This site on a DUF1488 domain-containing protein posed a mixed chemical problem for a nanobody. Its helices and adjoining loops placed hydrophobic side chains beside charged groups and exposed backbone, so a binder had to cover greasy surface without burying polar atoms unpaired.

Target sequence: MVRRTHTPCAGGHDIPLSFPNGSRSYDPTRRRVRFWGYDSALEITFFVEVDALMPVDPQSEADPESAHAEAIALQAFDEGVARIREVAAAVHARRPAYSHHLTLSDF

Starting nanobody: QVQLVESGGGLVQAGDSLRLSCAASGRTSDVFLMGWFRQAPGKERERVASIITSSGSTDYADSVKGRFTISRDNAKRTLYLQMNTLKPEDTAVYYCAAWETIYPTYWGQGTQVTVSS

Folding the sequences together gives this model.
């Protein structure tokens, strides 16, 4: 993580990674959700694994290519979007990159 | 945390109907998905049906499609499984499950359904 040059106070703020693009998409082949953040004008691509969003008994897995599997993945993403973005920002701050893959261990 | 309690199981004959209930308690506001699973002796647990709580969208395993109906009463915080045209192959312990994103899945204790021929 890059060391900051100032100490936050009651009125001070850092400008975090922003998420003005609220779009997200489900990839059934890799079972992950893609979304985007912005480091200033630089678009950063993020992928979060479905297993990070809802750990389930593998014996209960639904067909990952079904419309229902997509609806579940996107609903899980939407319900957790605030936390997912916090993790995404932390990962990017620690190790800046053009894309990141978020796994269960990142949460 | 969420607690789930199943009820309504029992012994029935093939062709009969049965309705299972799952009462949810605790902090249920963040539950986005609920479902029914079953496990027969010597077999792996399998998904029977699921429902997305916000949209009401449902899905069913092929083996129960057309015979079973999942539904939810938000006011009572209760999930139902209406099981029609029961077969001996439906004999299993039935479990209720609930999901919050990024948290462990919550499971009930199970209720036995036995279908005699």
């Amino acid at each position: 993580m890059v060391r900051r040059t100032h100490t936050p106070c009651a009125g001070g703020h850092d400008i975090p990674l922003s998420f003005p693009n609220g779009s997200r998409s489900y990839d059934p082949t890799r079972r992950r959700v893609r979304f985007w953040g912005y480091d200033s004008a630089l678009e950063i691509t993020f992928f979060v694994e479905v297993d990070a969003l809802m750990p389930v008994d593998p014996q209960s897995e639904a067909d990952p290519e079904s419309a229902h599997a997509e609806a579940i993945a996107l609903q899980a993403f939407d319900e957790g979007v605030a936390r997912i973005r916090e993790v995404a920002a932390a990962v990017h701050a620690r190790r800046p990159a053009y894309s990141h893959h978020l796994t269960l261990s990142d949460f | 945390q969420v607690q789930l309690v199943e009820s309504g199981g029992g012994l029935v004959q093939a062709g009969d109907s049965l309705r299972l209930s799952c009462a949810a308690s605790g902090r249920t506001s963040d539950v986005f998905l609920m479902g029914w699973f079953r496990q027969a002796p010597g077999k792996e647990r399998e998904r029977v049906a699921s429902i997305i709580t916000s949209s009401g969208s449902t899905d069913y395993a092929d083996s129960v499609k057309g015979r079973f109906t999942i539904s939810r009463d938000n006011a009572k915080r209760t999930l139902y499984l209406q099981m029609n045209t029961l077969k001996p192959e439906d004999t299993a312990v039935y479990y209720c499950a609930a999901w919050e994103t990024i948290y462990p899945t919550y499971w009930g204790q199970g209720t036995q359904v036995t279908v005699s021929s």

Residues were numbered sequentially along each chain, not by an antibody convention. All structures and binding outcomes came from computation, and none was measured. Initially, the binder's CDR1 and CDR2 loops lay against the target helix bearing His68 through Glu79, while CDR3 reached toward target Leu53 and Pro55. Each mutant was made from and compared with the working design, the best obtained up to that point.

The first mutant, L33G, removed a CDR1 side chain that rested against target Ile72. It was predicted to be far less able to bind, and could not be placed reliably on the target. Glycine probably cost a hydrophobic contact and may also have loosened the loop.

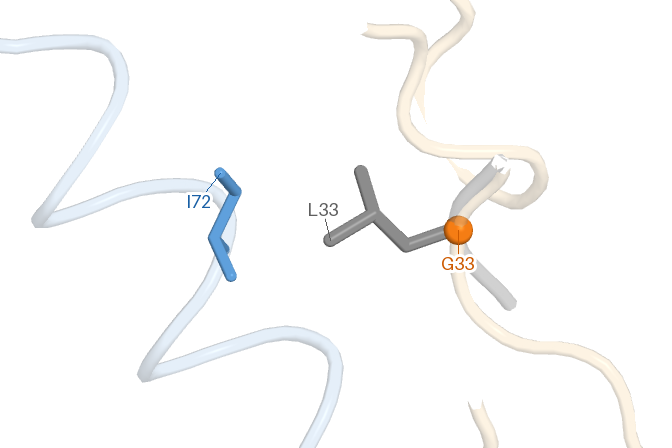
L33G near target Ile72, overlaid on the earlier pose, with the old side chain gray, the new residue orange and the target blue. Only one of the repeated predictions is pictured each time, with dashes for its possible hydrogen bonds; the description keeps to bonds found in a majority of the models.

F32W and I52V were combined next. Phe32 in CDR1 had covered target Met54, Gln75, Ala76 and Glu79, and Ile52 in CDR2 had met target His68, Ala71, Ile72 and Gln75. Following these substitutions, predicted binding was much weaker, with no dependable pose. Tryptophan may have crowded one patch, or valine underfilled the other.

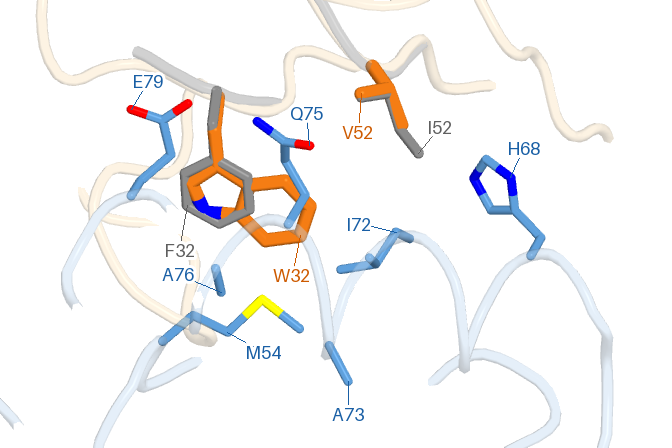
F32W and I52V, overlaid on the earlier pose, near target Met54, His68, Ile72, Gln75 and Glu79.

S50D, I52Y and S54R together altered CDR2, where Ser50 and Ser54 flanked Ile52 and hydrogen-bonded to target His68 and Gln75, respectively. The computed call was that binding went sharply down. No trustworthy complex emerged, perhaps because added bulk and charge disturbed a close fit to the helix.

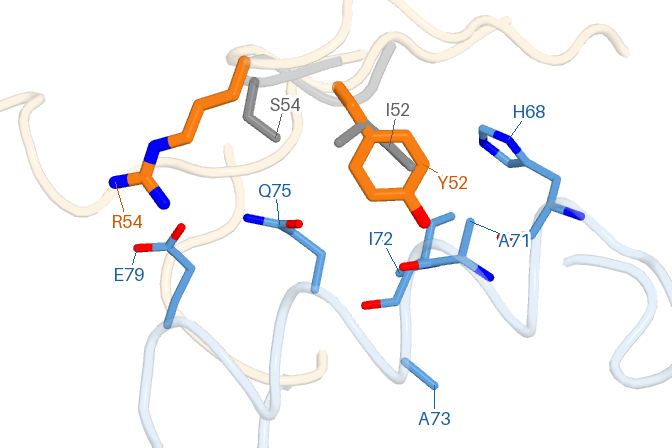
I52Y and S54R, overlaid on the earlier pose, near target His68, Ile72, Gln75 and Glu79.

F32T with L33Y changed the adjacent CDR1 residues that covered target Ala76 and Ile72. Against the working design, this mutant was expected to bind far more weakly, and its placement was uncertain. Shrinking one side chain while enlarging the next plausibly spoiled their shared hydrophobic surface.

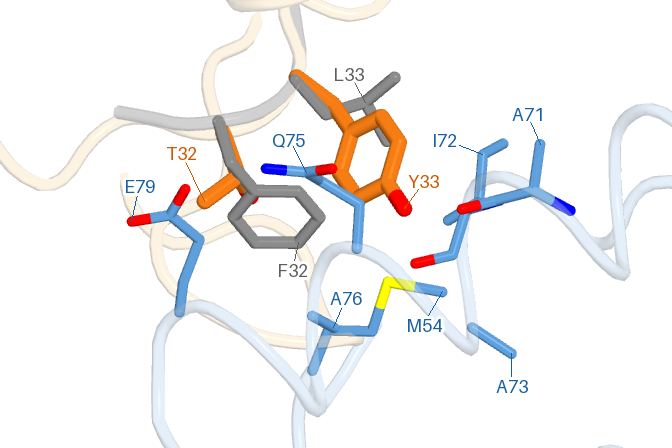
F32T and L33Y, overlaid on the earlier pose, near target Met54, Ile72, Gln75 and Ala76.

F32G, T101A and I102L paired removal of the Phe32 ring with changes in CDR3. There, Thr101 had hydrogen-bonded to the backbone of target Leu53 and Ala76, while Ile102 bonded backbone to backbone with Leu53 and contacted target Arg83 and Phe107. The mutant was predicted to be much less able to bind and had no reliable pose. Losing either the ring or the threonine hydroxyl could have contributed.

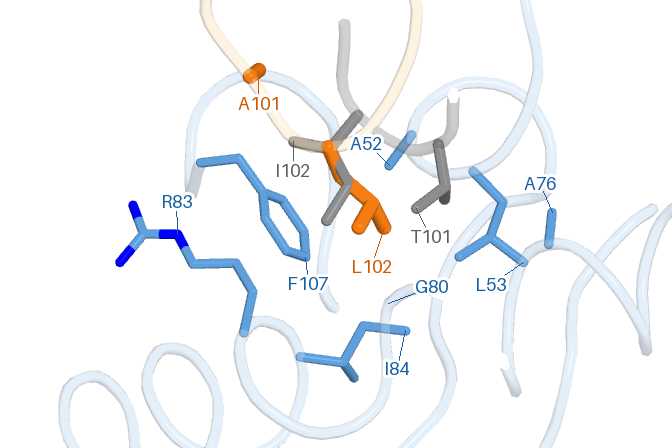
I102L and T101A near target Leu53, Ala76, Arg83 and Phe107.

Another mutant combined F32T, T101W and T105Y. Besides altering the residues beside target Ala76, it replaced Thr105 in CDR3, a hydrogen-bond partner of the target Pro55 backbone. After these changes, modelled binding was far weaker and the orientation unresolved. Large aromatic groups were unlikely to reproduce threonine's short-range bonds, although F32T confounded that reading.

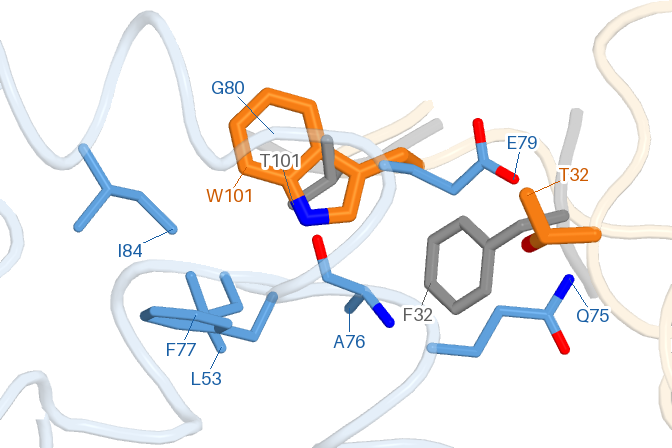
T101W and F32T near target Leu53, Gln75, Ala76 and Glu79.

D59P and I102V affected opposite ends of the interface: Asp59 in CDR2 lay against target His68, and Ile102 against target Leu53, Arg83 and Phe107. Predicted binding fell steeply, and no credible complex was obtained. Proline may have distorted its strand, while valine offered less hydrophobic reach.

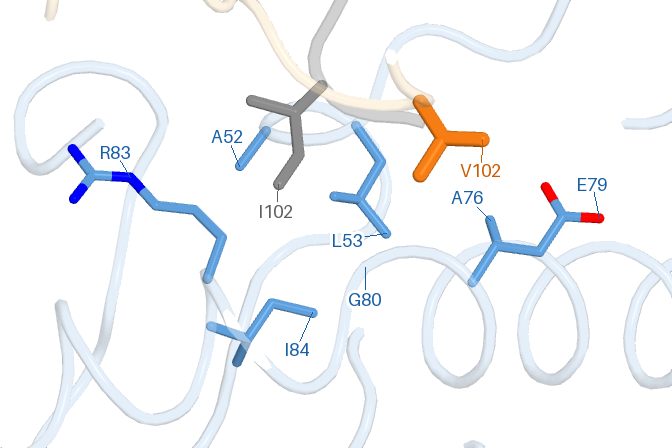
I102V near target Leu53, Gly80, Arg83 and Ile84.

D59Q, E100F and Y103H revisited the contact with target His68 and changed CDR3 residues that only grazed target Leu53 and Pro55, respectively. Relative to the working design, the mutant was predicted to bind more weakly. Gln59 kept its contact with His68 and added a hydrogen bond, while Phe100 and His103 remained peripheral. These contacts did not explain the decline.

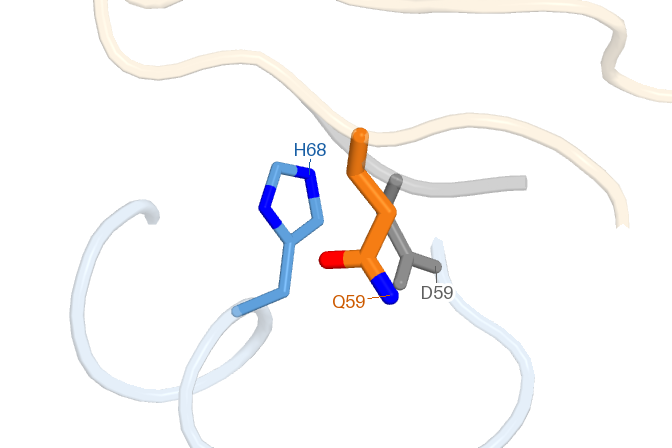
D59Q beside target His68.

F32V and Y103F replaced the ring over target Met54 and Ala76 and removed a hydroxyl from a residue at the edge of target Pro55. This pair was expected to leave the binder far less able to bind, and its position was undetermined. Valine, though hydrophobic, probably could not span the same surface as phenylalanine.

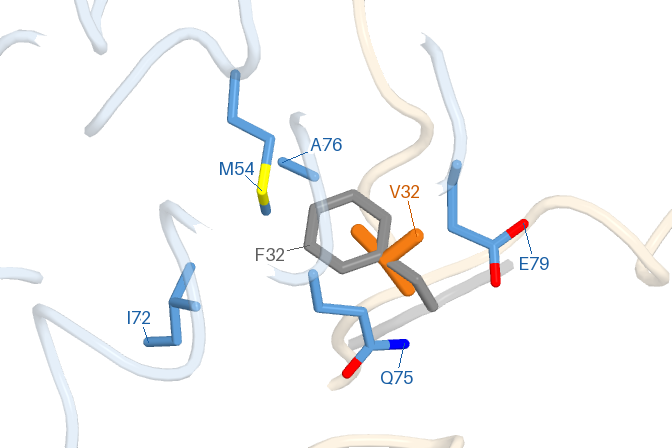
F32V near target Met54, Gln75, Ala76 and Glu79.

W99R and T105A both lay in CDR3. Trp99 had only brushed target Met54, Pro55 and Val56, whereas Thr105 bonded to the Pro55 backbone. With these substitutions, the binder was predicted to bind more tightly, and it became the working design. Arg99 lay against Met54, hydrogen-bonded to the backbone of Pro55 and Val56, and formed a salt bridge with target Asp57. Ala105 made no lasting contact, and binder Ile102 lost its packing against target Leu53. Arginine's fit to the backbone carbonyls and nearby carboxylate probably outweighed those losses, although it was not tested alone.

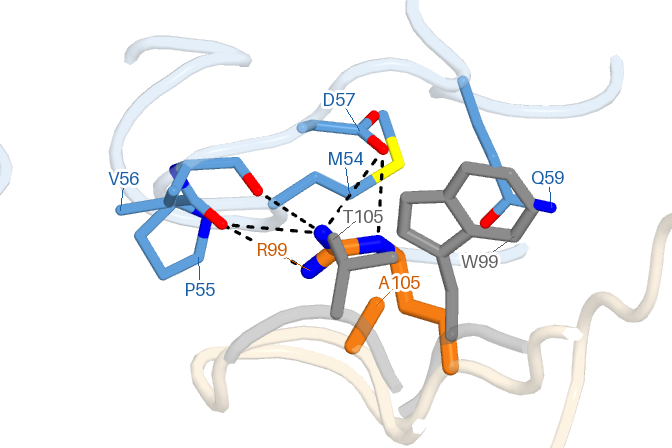
W99R and T105A near target Met54, Pro55, Val56 and Asp57.

F32N and Y103F were then applied, putting an amide over target Met54 and Ala76 and again altering the tyrosine beside target Pro55. The predicted result was a large drop in binding, without a dependable pose. Asparagine seemed poorly suited to a partly hydrophobic patch, but a structural role for the Tyr103 hydroxyl could not be excluded.

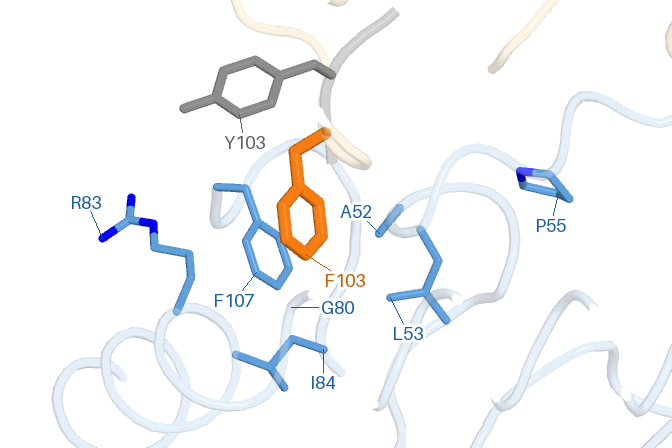
Y103F near target Leu53, Pro55, Arg83 and Phe107.

T58H and T101Y followed. Thr58 in CDR2 scarcely reached target His68, while Thr101 now contacted target Leu53, Ala76 and Gly80 and bonded to the Ala76 backbone. Compared with the working design, the mutant was expected to bind more weakly. His58 stayed marginal, and Tyr101 retained Leu53 and Gly80 but lost Ala76, including the hydrogen bond. Binder Ser54 also lost its bond to target Gln75, suggesting that the larger ring had shifted the fit along the helix.

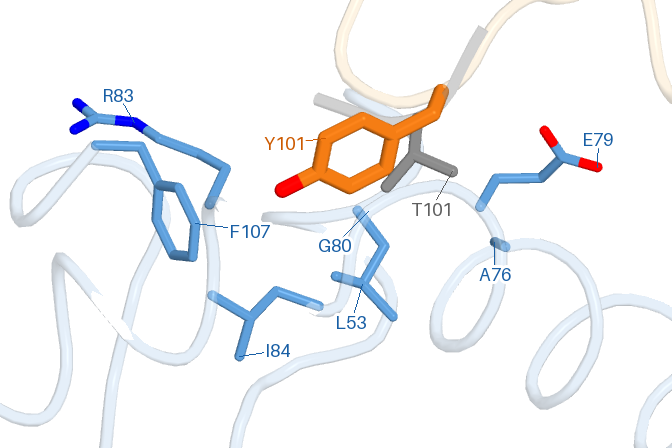
T101Y near target Leu53, Ala76, Glu79 and Gly80.

D30H and T101S changed a CDR1 residue with no persistent target contact and the threonine bonded to target Ala76. The mutant was predicted to be better able to bind and was carried forward. Ser101 preserved that backbone bond and contacted Ala76 and target Glu79, which His30 also touched lightly. A small hydroxyl side chain apparently sufficed at 101, and removing Asp30 may have eased repulsion from Glu79.

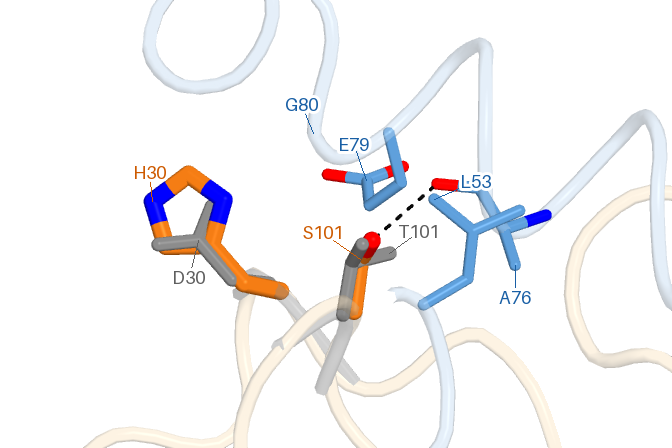
T101S and D30H near target Leu53, Ala76, Glu79 and Gly80.

F32T and S50Y replaced the ring beside target Ala76 and the serine bonded to target His68. Following this pair, computed binding was much weaker, and the binder could not be positioned with confidence. Lost coverage at 32 or crowding at 50 could each have been responsible.

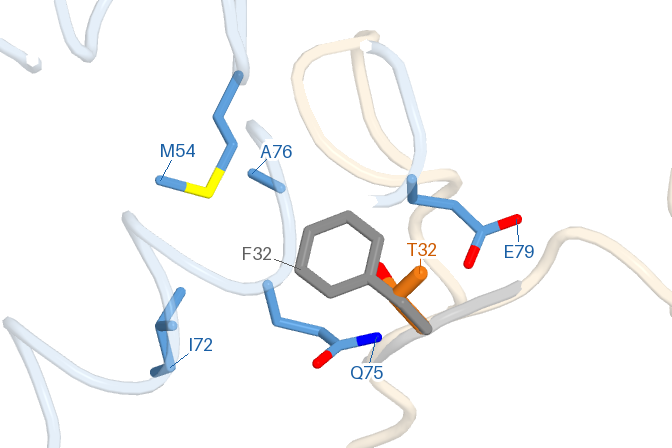
F32T, overlaid on the earlier pose, near target Met54, Gln75, Ala76 and Glu79.

I102F was made alone, at a residue that bonded to the target Leu53 backbone and contacted target Arg83 and Phe107. Predicted binding went up, and the mutant became the working design. Phe102 kept those interactions and added side-chain contacts with target Leu53, Gly80 and Ile84. Binder Ser101 lost packing against target Ala76 and Glu79, as did binder Pro104 against target Val56. The gain belonged to this one substitution, most likely because the ring filled a largely hydrophobic recess more completely.

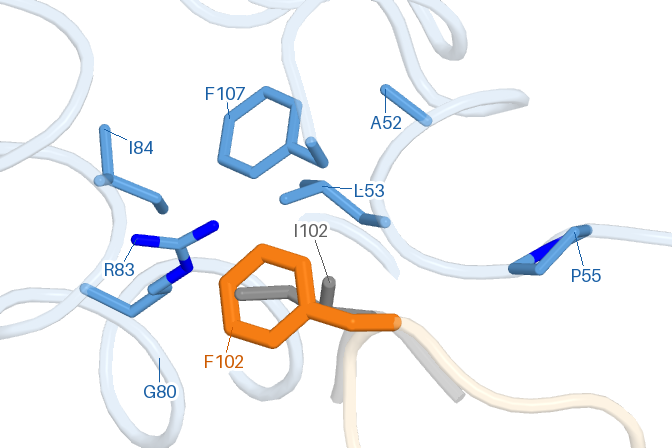
I102F near target Leu53, Gly80, Arg83, Ile84 and Phe107.

F32R, S50G and F102M together replaced the ring over target Met54, the hydroxyl bonded to target His68 and the ring in the recess. Against the working design, the mutant was predicted to bind far more weakly. Its pose was unreliable, and with several contacts changed at once, no single cause could be assigned.

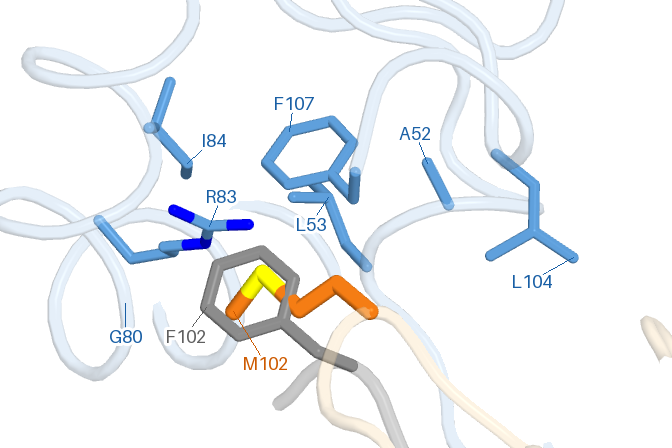
F102M near target Leu53, Arg83, Ile84 and Phe107.

H30K, E100V and S101T were combined next. By this stage His30 hydrogen-bonded to target Glu79, Glu100 grazed target Leu53, and Ser101 bonded to the target Ala76 backbone. The mutant was expected to be better able to bind and was adopted. Lys30 made no steady contact and Val100 remained peripheral, while Thr101 kept the backbone bond and nestled against Leu53 and Ala76. Its methyl group may have helped in this setting, but serine had featured in an earlier gain, so the accompanying charge changes may also have mattered.

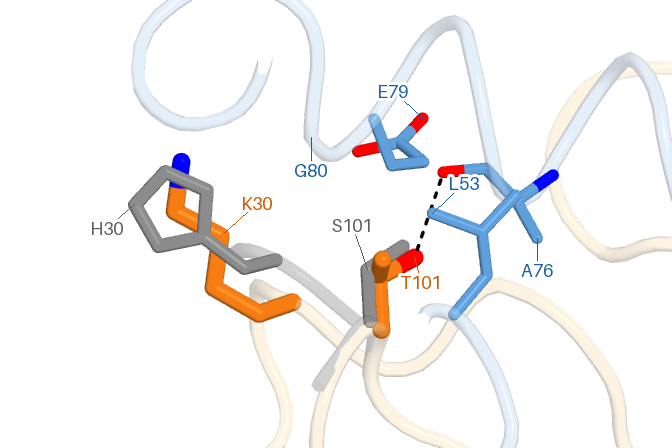
S101T and H30K near target Leu53, Ala76, Glu79 and Gly80.

S54R and P104A replaced the serine bonded to target Gln75 and a CDR3 proline that again rested on target Pro55 and Val56. After these substitutions, modelled binding was about as tight as before, and the working design was retained. Arg54 lay along Gln75 and formed a salt bridge with target Glu79, whereas Ala104 only brushed Pro55. The new ion pair may have offset the lost hydrogen bond and packing.

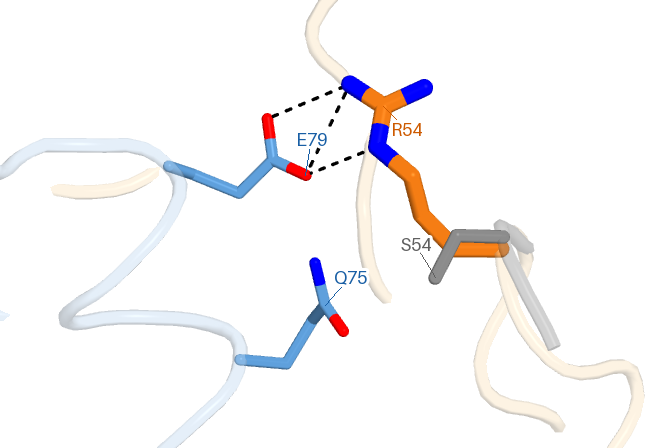
S54R beside target Gln75 and Glu79.

F32G, D59Y and F102M altered the binder's contacts with target Ala76, His68 and the Phe107 recess, respectively. The computed call was a large fall in binding. Tyr59 still met His68 and Met102 kept the same partners as phenylalanine, but Gly32 retained only faint contact with target Gln75 and Glu79. Binder Thr101 gained a hydrogen bond to Glu79 and lost contact with target Leu53. The missing ring at 32 was the most visible defect, although it was not isolated.

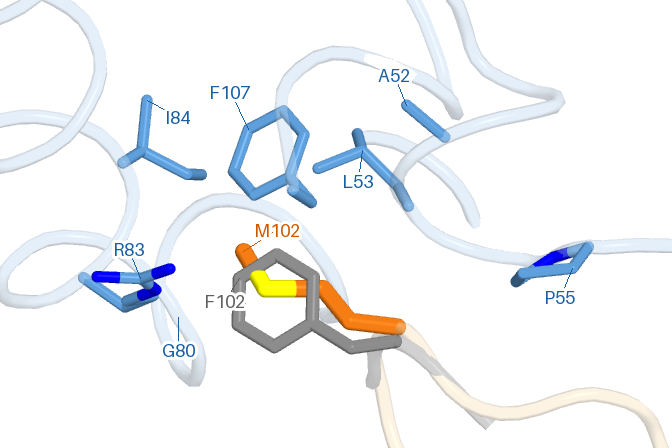
F102M near target Leu53, Gly80, Arg83, Ile84 and Phe107.

The best design overall carried D30K, W99R, E100V, I102F and T105A, with Thr101 restored. It was predicted to bind far better than the starting nanobody, and its interface was modelled with confidence.

Final nanobody: QVQLVESGGGLVQAGDSLRLSCAASGRTSKVFLMGWFRQAPGKERERVASIITSSGSTDYADSVKGRFTISRDNAKRTLYLQMNTLKPEDTAVYYCAARVTFYPAYWGQGTQVTVSS

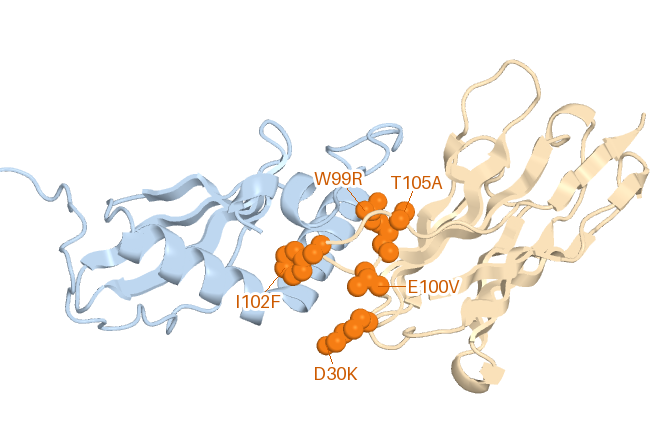
The final complex, with the target pale blue, the binder pale orange and side chains differing from the start shown as orange spheres.

The predictions favored phenylalanine at binder position 102, filling the recess around target Leu53, Ile84 and Phe107 while bonding to the Leu53 backbone. They also favored arginine at 99, facing target Asp57 and the Pro55 backbone, and threonine or serine at 101, bonded to target Ala76. Phe32 appeared important for covering target Met54 through to the Glu79 helix: every mutant lacking it fared far worse, though each carried other substitutions. Along that helix, the favored binder kept hydrophobic Leu33 and Ile52 against target Ile72, Ser50 and Asp59 at target His68, and Ser54 at target Gln75, where arginine was also tolerated in one pairing. The predictions argued against glycine at 33 and, less directly, against replacing Phe32 or Tyr103, placing large rings at 50, 52 or 101, and introducing proline at 59.